Target, the flavin reductase family NADH-FMN oxidoreductase RutF from Actinomycetes: MAERFRAAFRNHPAGVAVVTADDGTGPAGLTATSVVSVSAEPALLAFSVSARSSAAPCLTRAGSVVVHLLGAGGLDLARRFATGGIDRFAAPVRWTRLPTGEPLLFGVDSWLRGPVADRVAAGDATVVIVRVEQVGLGVRTGPPLVYRDRSWYALGDAAALT

Starting design, an 86-residue minibinder: SKKRKRRKRYQRINVEASNEFNEAMQELLKEGEPEKLNEKFIKEFIERYIKAEGLEGEEDLEELKEEMFKFMKTMRDVALDNYYRQ

The two are predicted to dock like this:
Amino acid sequence: MAERFRAAFRNHPAGVAVVTADDGTGPAGLTATSVVSVSAEPALLAFSVSARSSAAPCLTRAGSVVVHLLGAGGLDLARRFATGGIDRFAAPVRWTRLPTGEPLLFGVDSWLRGPVADRVAAGDATVVIVRVEQVGLGVRTGPPLVYRDRSWYALGDAAALT
Amino acid sequence: SKKRKRRKRYQRINVEASNEFNEAMQELLKEGEPEKLNEKFIKEFIERYIKAEGLEGEEDLEELKEEMFKFMKTMRDVALDNYYRQ
């Protein structure tokens, strides 16, 4: 079943985000292709965290998170936060802390910050619901970054069907 | 309990103010005027917001302004970095 499930999703395109948090033990973050807009009023988003992720201990405990939505200029961030066995926050990654404690990454198209509203155990993952309180809209770093079939794409205007 | 309720209200005010600040900041960036996003701009935005929302009488007004400034400065720093990387 698991191989059939992964095979079915392999060609399904996903937007790319990096989720960051700090539960008091230091900055943590991971690349997520599961971020979904749930509701506009109240503003809610969701994403899933695999128990296998090195960021899972922090993300399952942190009271609040930042979700960074990436354009193509964020490809290096997307790769870095998907790589295990490294200090994801070491130079040359540029980041700061919000006054509320969450790591905030530079070089992203936009970011959303808020407290975790709920967590739901879901097999080998946790679904995290975030009540969005702050939104930083930035200058786009390029076309949208898309993940599909183990590859990264920039969704340029030439791909538009209208 | 009064202090706790006031802190929660200030958090909501800060949230709303930071979102409006982002809109003002993006308008300046669209107009190609990133040099105007200095600390003076942030402080002037906060003063206008305080006046517009009728917050001049708040008991901990200076604390509220300081928290607003910290958040807005962080937002500005990230936005300017993104702007100049284009």
């Amino acid at each position: 079943m698991a191989e059939r499930f992964r095979a079915a999703f392999r060609n399904h395109p996903a937007g790319v985000a990096v989720v960051t948090a700090d539960d008091g033990t230091g900055p943590a973050g991971l690349t997520a292709t599961s971020v979904v807009s749930v509701s506009a009023e109240p503003a809610l988003l969701a994403f899933s965290v695999s128990a296998r992720s090195s960021a899972a201990p922090c993300l399952t405990r942190a009271g609040s998170v930042v979700v960074h939505l990436l354009g193509a200029g964020g490809l290096d961030l997307a790769r870095r936060f998907a790589t295990g066995g490294i200090d994801r926050f070491a130079a040359p990654v540029r980041w700061t802390r919000l006054p509320t404690g969450e790591p905030l990454l530079f070089g992203v198209d936009s970011w959303l910050r808020g407290p975790v509203a709920d967590r739901v155990a879901a097999g080998d993952a946790t679904v995290v619901i975030v009540r969005v309180e702050q939104v930083g809209l930035g200058v786009r770093t390029g076309p949208p970054l898309v993940y599909r079939d183990r590859s990264w794409y920039a969704l340029g205007d030439a791909a538009a069907l209208t | 309990s009064k202090k706790r309720k006031r802190r929660k209200r200030y958090q909501r005010i800060n949230v709303e103010a930071s979102n409006e600040f982002n809109e003002a900041m993006q308008e300046l960036l669209k107009e190609g005027e990133p040099e105007k996003l200095n600390e003076k701009f942030i402080k002037e935005f906060i003063e206008r917001y305080i006046k517009a929302e009728g917050l001049e009488g708040e008991e901990d007004l200076e604390e509220l302004k300081e928290e607003m400034f910290k958040f807005m400065k962080t937002m500005r720093d990230v936005a300017l970095d993104n702007y100049y990387r284009q």

The site combines strands and loops. Binder helix 1 follows target Glu133 to Leu137 and hydrogen-bonds to their backbone. Helix 3 covers a hydrophobic patch formed by target Leu98, Pro99, Leu104, Phe106 and Trp111, and reaches target Arg94 and Val139. All structures and binding effects described here are computed, not measured in a laboratory.

The first step, p.Arg85Trp in binder helix 3, lowers predicted affinity. Arginine rests against target Arg94 despite their like charges, whereas tryptophan only grazes Arg94 and Gly73. Relieving the repulsion apparently does not make up for the lost packing.

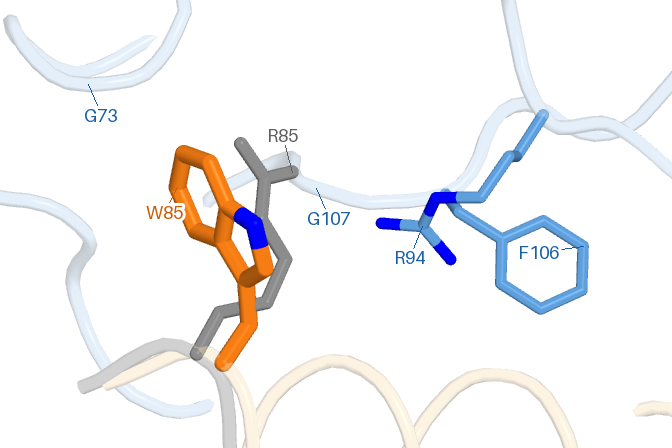
Binder p.Arg85Trp near target Gly73, Arg94 and Phe106, with the old side chain gray, the new one orange and target residues blue. Dashes in these pictures mark polar contacts in a single prediction; a bond that most other predictions lack is treated as absent in the text.

With p.Asn22Ala and p.Phe71Tyr together, the modelled interaction gets weaker. In helix 1, alanine gives up the asparagine's contact with target Gly136. In helix 3, tyrosine keeps the ring's contacts with target Leu98, Pro99 and Gln134 and adds a hydrogen bond to Gln134. Either change could be responsible.

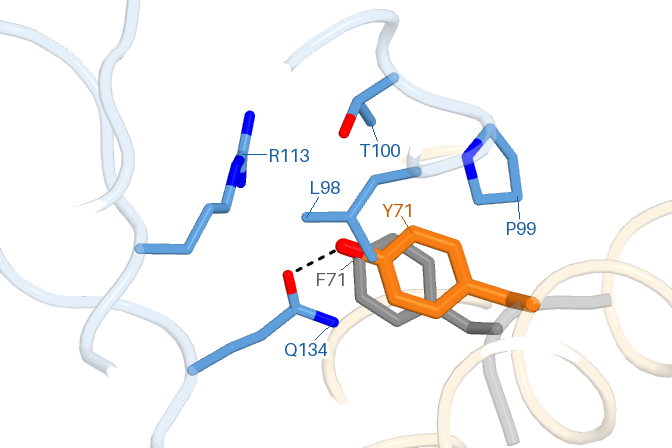
Binder p.Phe71Tyr beside target Leu98, Pro99 and Gln134.

The change p.Asn19Glu in helix 1 is disfavored by the calculation. Asparagine hydrogen-bonds to the backbone of target Glu133 and Val135, while glutamate, whose charged side chain cannot donate a hydrogen bond, finds no stable partner. The binder shifts, separating its Phe71 from target Leu98 and its Tyr83 from target Val139.

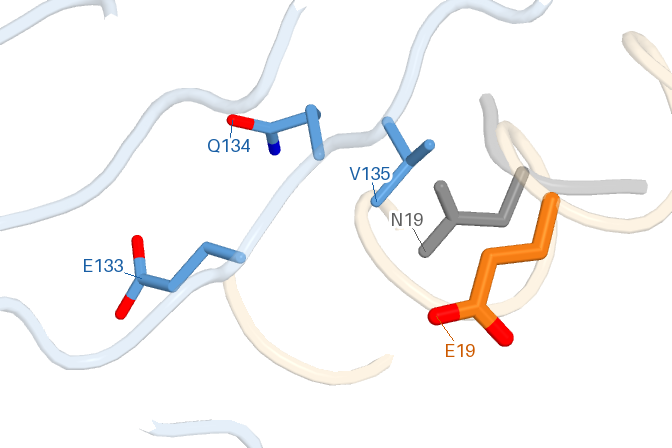
Binder p.Asn19Glu opposite target Glu133, Gln134 and Val135.

Near the binder's C-terminus, p.Tyr83Ala with p.Gln86Asn leaves predicted affinity about the same, and the starting design remains the current lead. Both positions largely let go of target Val139, and the hydrogen bond from position 86 to the target Arg140 backbone disappears. Binder Arg85 also leaves target Arg94, but binder Asn82 settles against Val139, perhaps compensating.

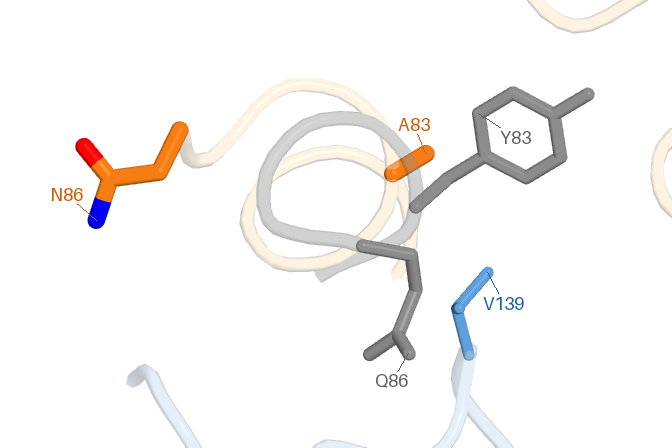
Binder p.Tyr83Ala and p.Gln86Asn around target Val139, with the old binder overlaid on the new pose.

A binder carrying p.Asn19Thr is less likely to bind, by the model. The backbone bonds to target Glu133 and Val135 vanish, as does the contact of binder Tyr83 with target Val139. Together with the glutamate result, this suggests that the strand needs both the reach and the donor-acceptor pairing of asparagine.

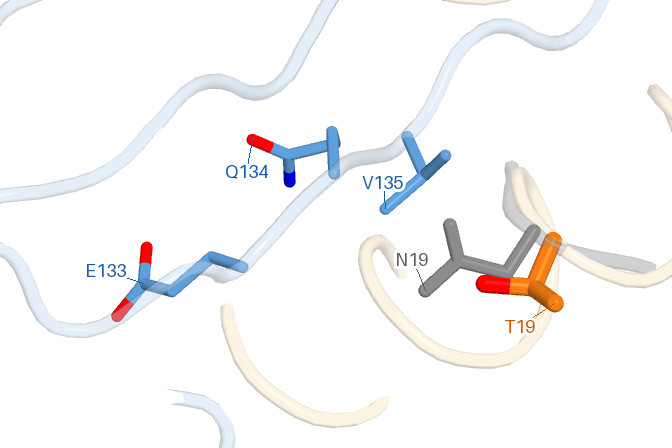
Binder p.Asn19Thr alongside target Glu133 to Val135.

Predicted affinity is lower after p.Met75Leu in helix 3. Leucine lies against target Trp111 just as methionine does, and binder Gln11, Asn22 and Leu29 even gain interactions. The contacts do not explain this result.

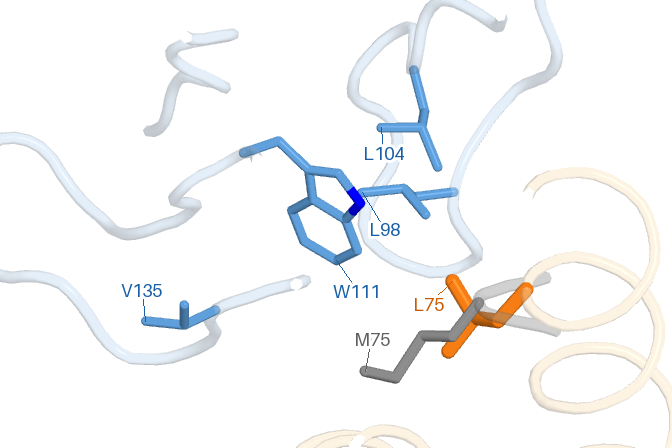
Binder p.Met75Leu among target Leu98, Leu104, Trp111 and Val135.

The next step combines p.Phe71Asn with p.Met75Gln and is strongly disfavored by the calculation. The original residues cover target Leu98, Pro99 and Trp111, whereas the variant cannot be placed reliably on the target. Polar amides probably suit this oily surface poorly, though the two effects cannot be separated.

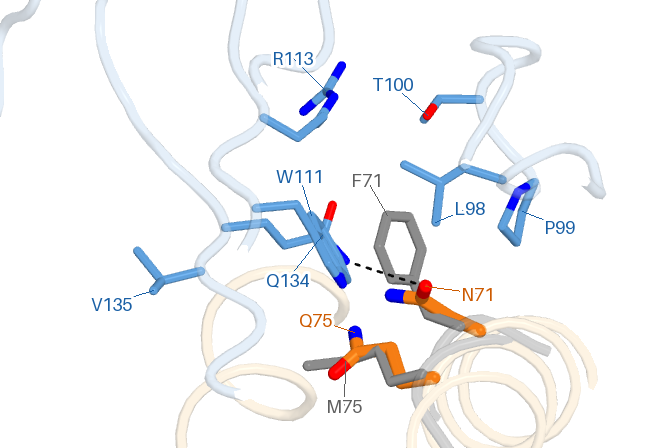
Binder p.Phe71Asn and p.Met75Gln with target Leu98, Pro99, Trp111 and Gln134.

With p.Phe71Met, the modelled interaction gets much stronger, and this design becomes the current lead. Methionine retains contact with target Pro99 and Gln134 but not with Leu98. The gain may therefore reflect fit, with a flexible nonpolar chain settling more easily here than a rigid ring.

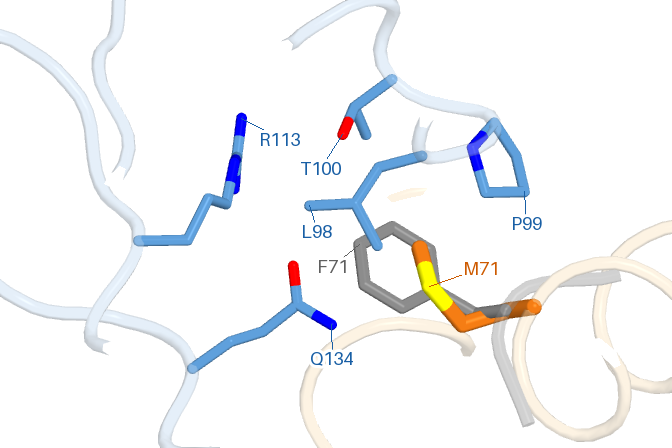
Binder p.Phe71Met next to target Leu98, Pro99 and Gln134.

On the Met71 background, p.Asn22Val plus p.Gln86Glu makes predicted affinity much lower. In the current lead, Asn22 sits against target Gly136 and hydrogen-bonds to the Leu137 backbone; valine has no polar side-chain group and only brushes this stretch. Glutamate loses the glutamine's contact with target Val139. The earlier tolerance at position 86 points toward position 22 as the cause, without isolating it.

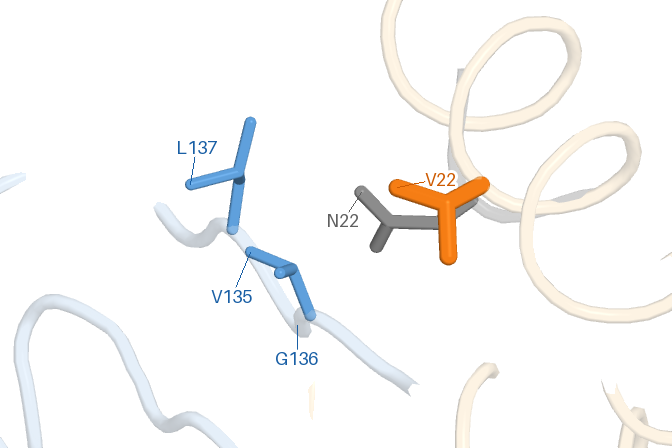
Binder p.Asn22Val facing target Val135, Gly136 and Leu137.

By the model, p.Asn22Tyr leaves the design much less likely to bind. Tyrosine preserves the contact with target Gly136 and the backbone bond to Leu137, and also leans on Leu137. However, binder Gln26 loses its packing against Leu137, as does binder Tyr83 against target Val139, suggesting that the bulky ring displaces other parts of the interface.

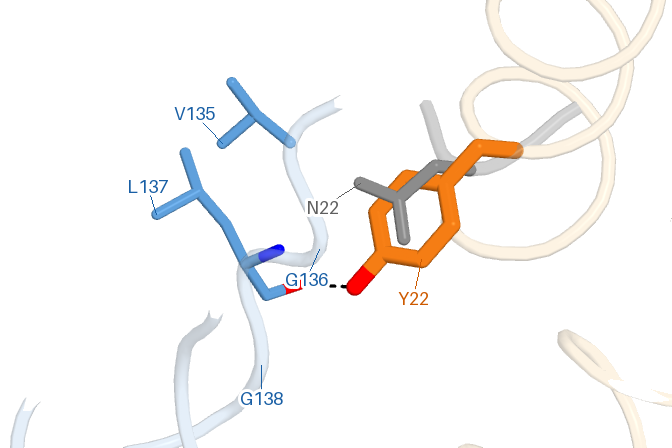
Binder p.Asn22Tyr along target Val135 to Gly138.

Pairing p.Met71Pro with p.Met75Ile makes the modelled interaction much weaker. No dependable binding arrangement replaces the methionines' contacts with target Pro99, Gln134 and Trp111. Proline may disrupt helix 3 and branched isoleucine may fit poorly, but this step does not distinguish them.

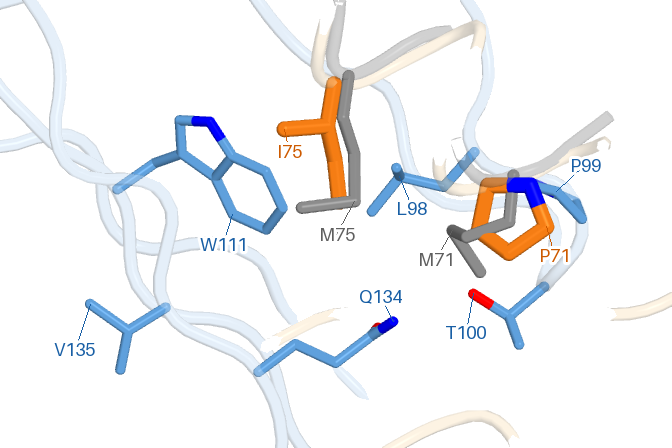
Binder p.Met71Pro and p.Met75Ile near target Pro99, Trp111 and Gln134.

The single change p.Met71Lys is heavily disfavored by the calculation. Methionine nestles against target Pro99 and Gln134, while with lysine the binder's placement becomes uncertain. Both chains are long and flexible, so the likely cost is burying a charge at the hydrophobic patch.

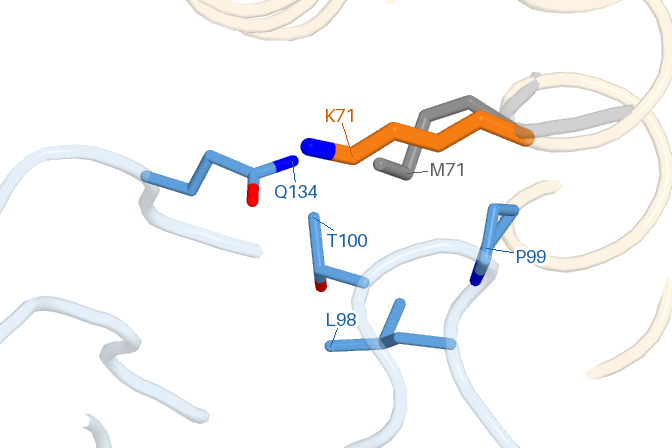
Binder p.Met71Lys, superimposed on the earlier design's pose, by target Leu98, Pro99 and Gln134.

Predicted affinity is higher with p.Asn22Asp and p.Gln26Val in helix 1, and both join Met71 in the current lead. Aspartate, similar in size to asparagine, keeps the contact with target Gly136 and the Leu137 backbone bond. Valine gives up the glutamine's bond and close packing with Leu137, while binder Leu29 gains contact with target Val139 and binder Gln86 loses it. A carboxylate may accept the backbone hydrogen bond better, but neither change can be credited alone.

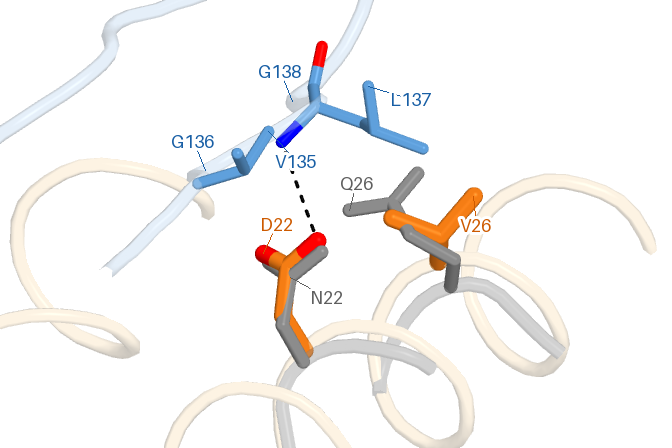
Binder p.Asn22Asp and p.Gln26Val across from target Val135 to Gly138.

After p.Met71Val, the design is far less likely to bind, by the model. Valine still touches target Pro99 but no longer reaches Gln134. Hydrophobicity alone seems insufficient when the side chain is short and branched.

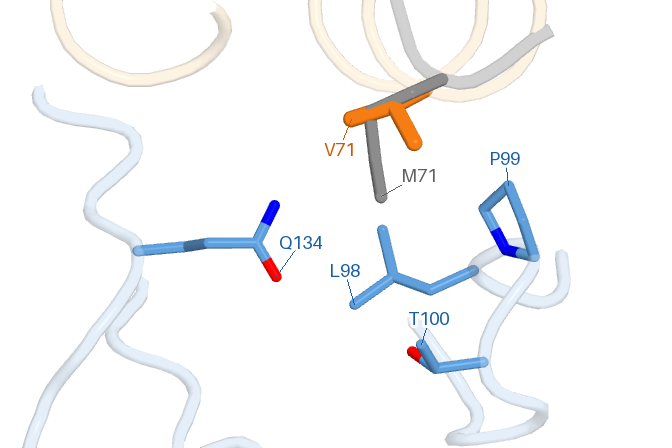
Binder p.Met71Val with target Leu98, Pro99, Thr100 and Gln134.

The combination of p.Val15Ile in helix 1 and p.Asp81Tyr in helix 3 is favored by the calculation and becomes the current lead. Isoleucine keeps the valine's contact with target Glu133 but not Gln134. Tyrosine trades the salt bridge to target Arg94 for packing across Arg94 and Gly107, while retaining Phe106. Elsewhere, binder Asp77 meets target Phe106, binder Asn82 meets target Val139, and binder Arg85 bonds to the target Gly73 backbone, although binder Thr74 leaves target Leu98. Broader coverage by the ring is a plausible explanation, but the changes are not tested separately.

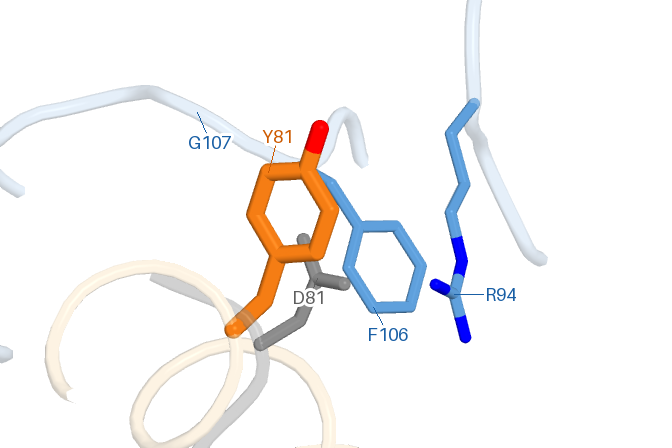
Binder p.Asp81Tyr beside target Arg94, Phe106 and Gly107.

The best design overall carries p.Val15Ile, p.Asn22Asp, p.Gln26Val, p.Phe71Met and p.Asp81Tyr. Its predicted affinity is much higher than that of the starting design, and its interface is modelled with confidence.

Final sequence: SKKRKRRKRYQRINIEASNEFDEAMVELLKEGEPEKLNEKFIKEFIERYIKAEGLEGEEDLEELKEEMFKMMKTMRDVALYNYYRQ

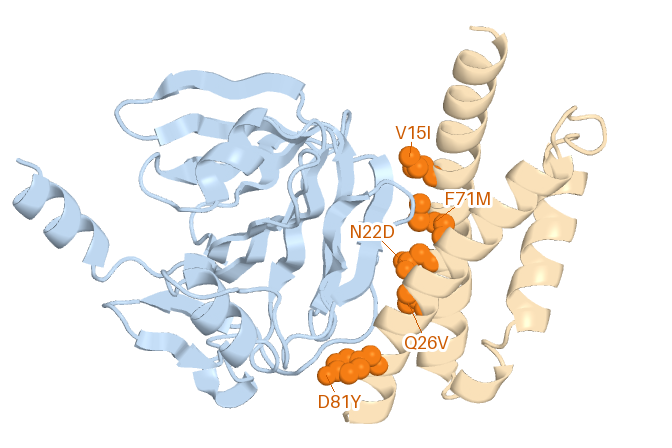
The whole final complex, with the target pale blue, the binder pale orange and side chains that differ from the start as orange spheres.

Against this target, the predictions favor a binder that pairs compact polar side chains with the backbone from target Glu133 to Leu137: asparagine at binder position 19, and aspartate or asparagine at 22. Over the hydrophobic patch they favor flexible, unbranched nonpolar chains, with binder Met71 on target Pro99 and Gln134 and binder Met75 on target Trp111. Binder Val78 and Asn82, never varied, maintain contact with target Leu104 and Phe106 and with the Val108 backbone, respectively. Binder Tyr81 with Ile15, and Val26 with Asp22, are favored as pairs, while positions 83 and 86 tolerate being shortened together.

The predictions argue against glutamate or threonine at binder position 19, tyrosine at 22, lysine or valine at 71, leucine at 75 and tryptophan at 85. Paired changes also cast doubt on alanine or valine at 22, proline at 71 and polar amides at 71 and 75. Side-chain shape and polarity appear to be better guides to predicted affinity than added contacts alone.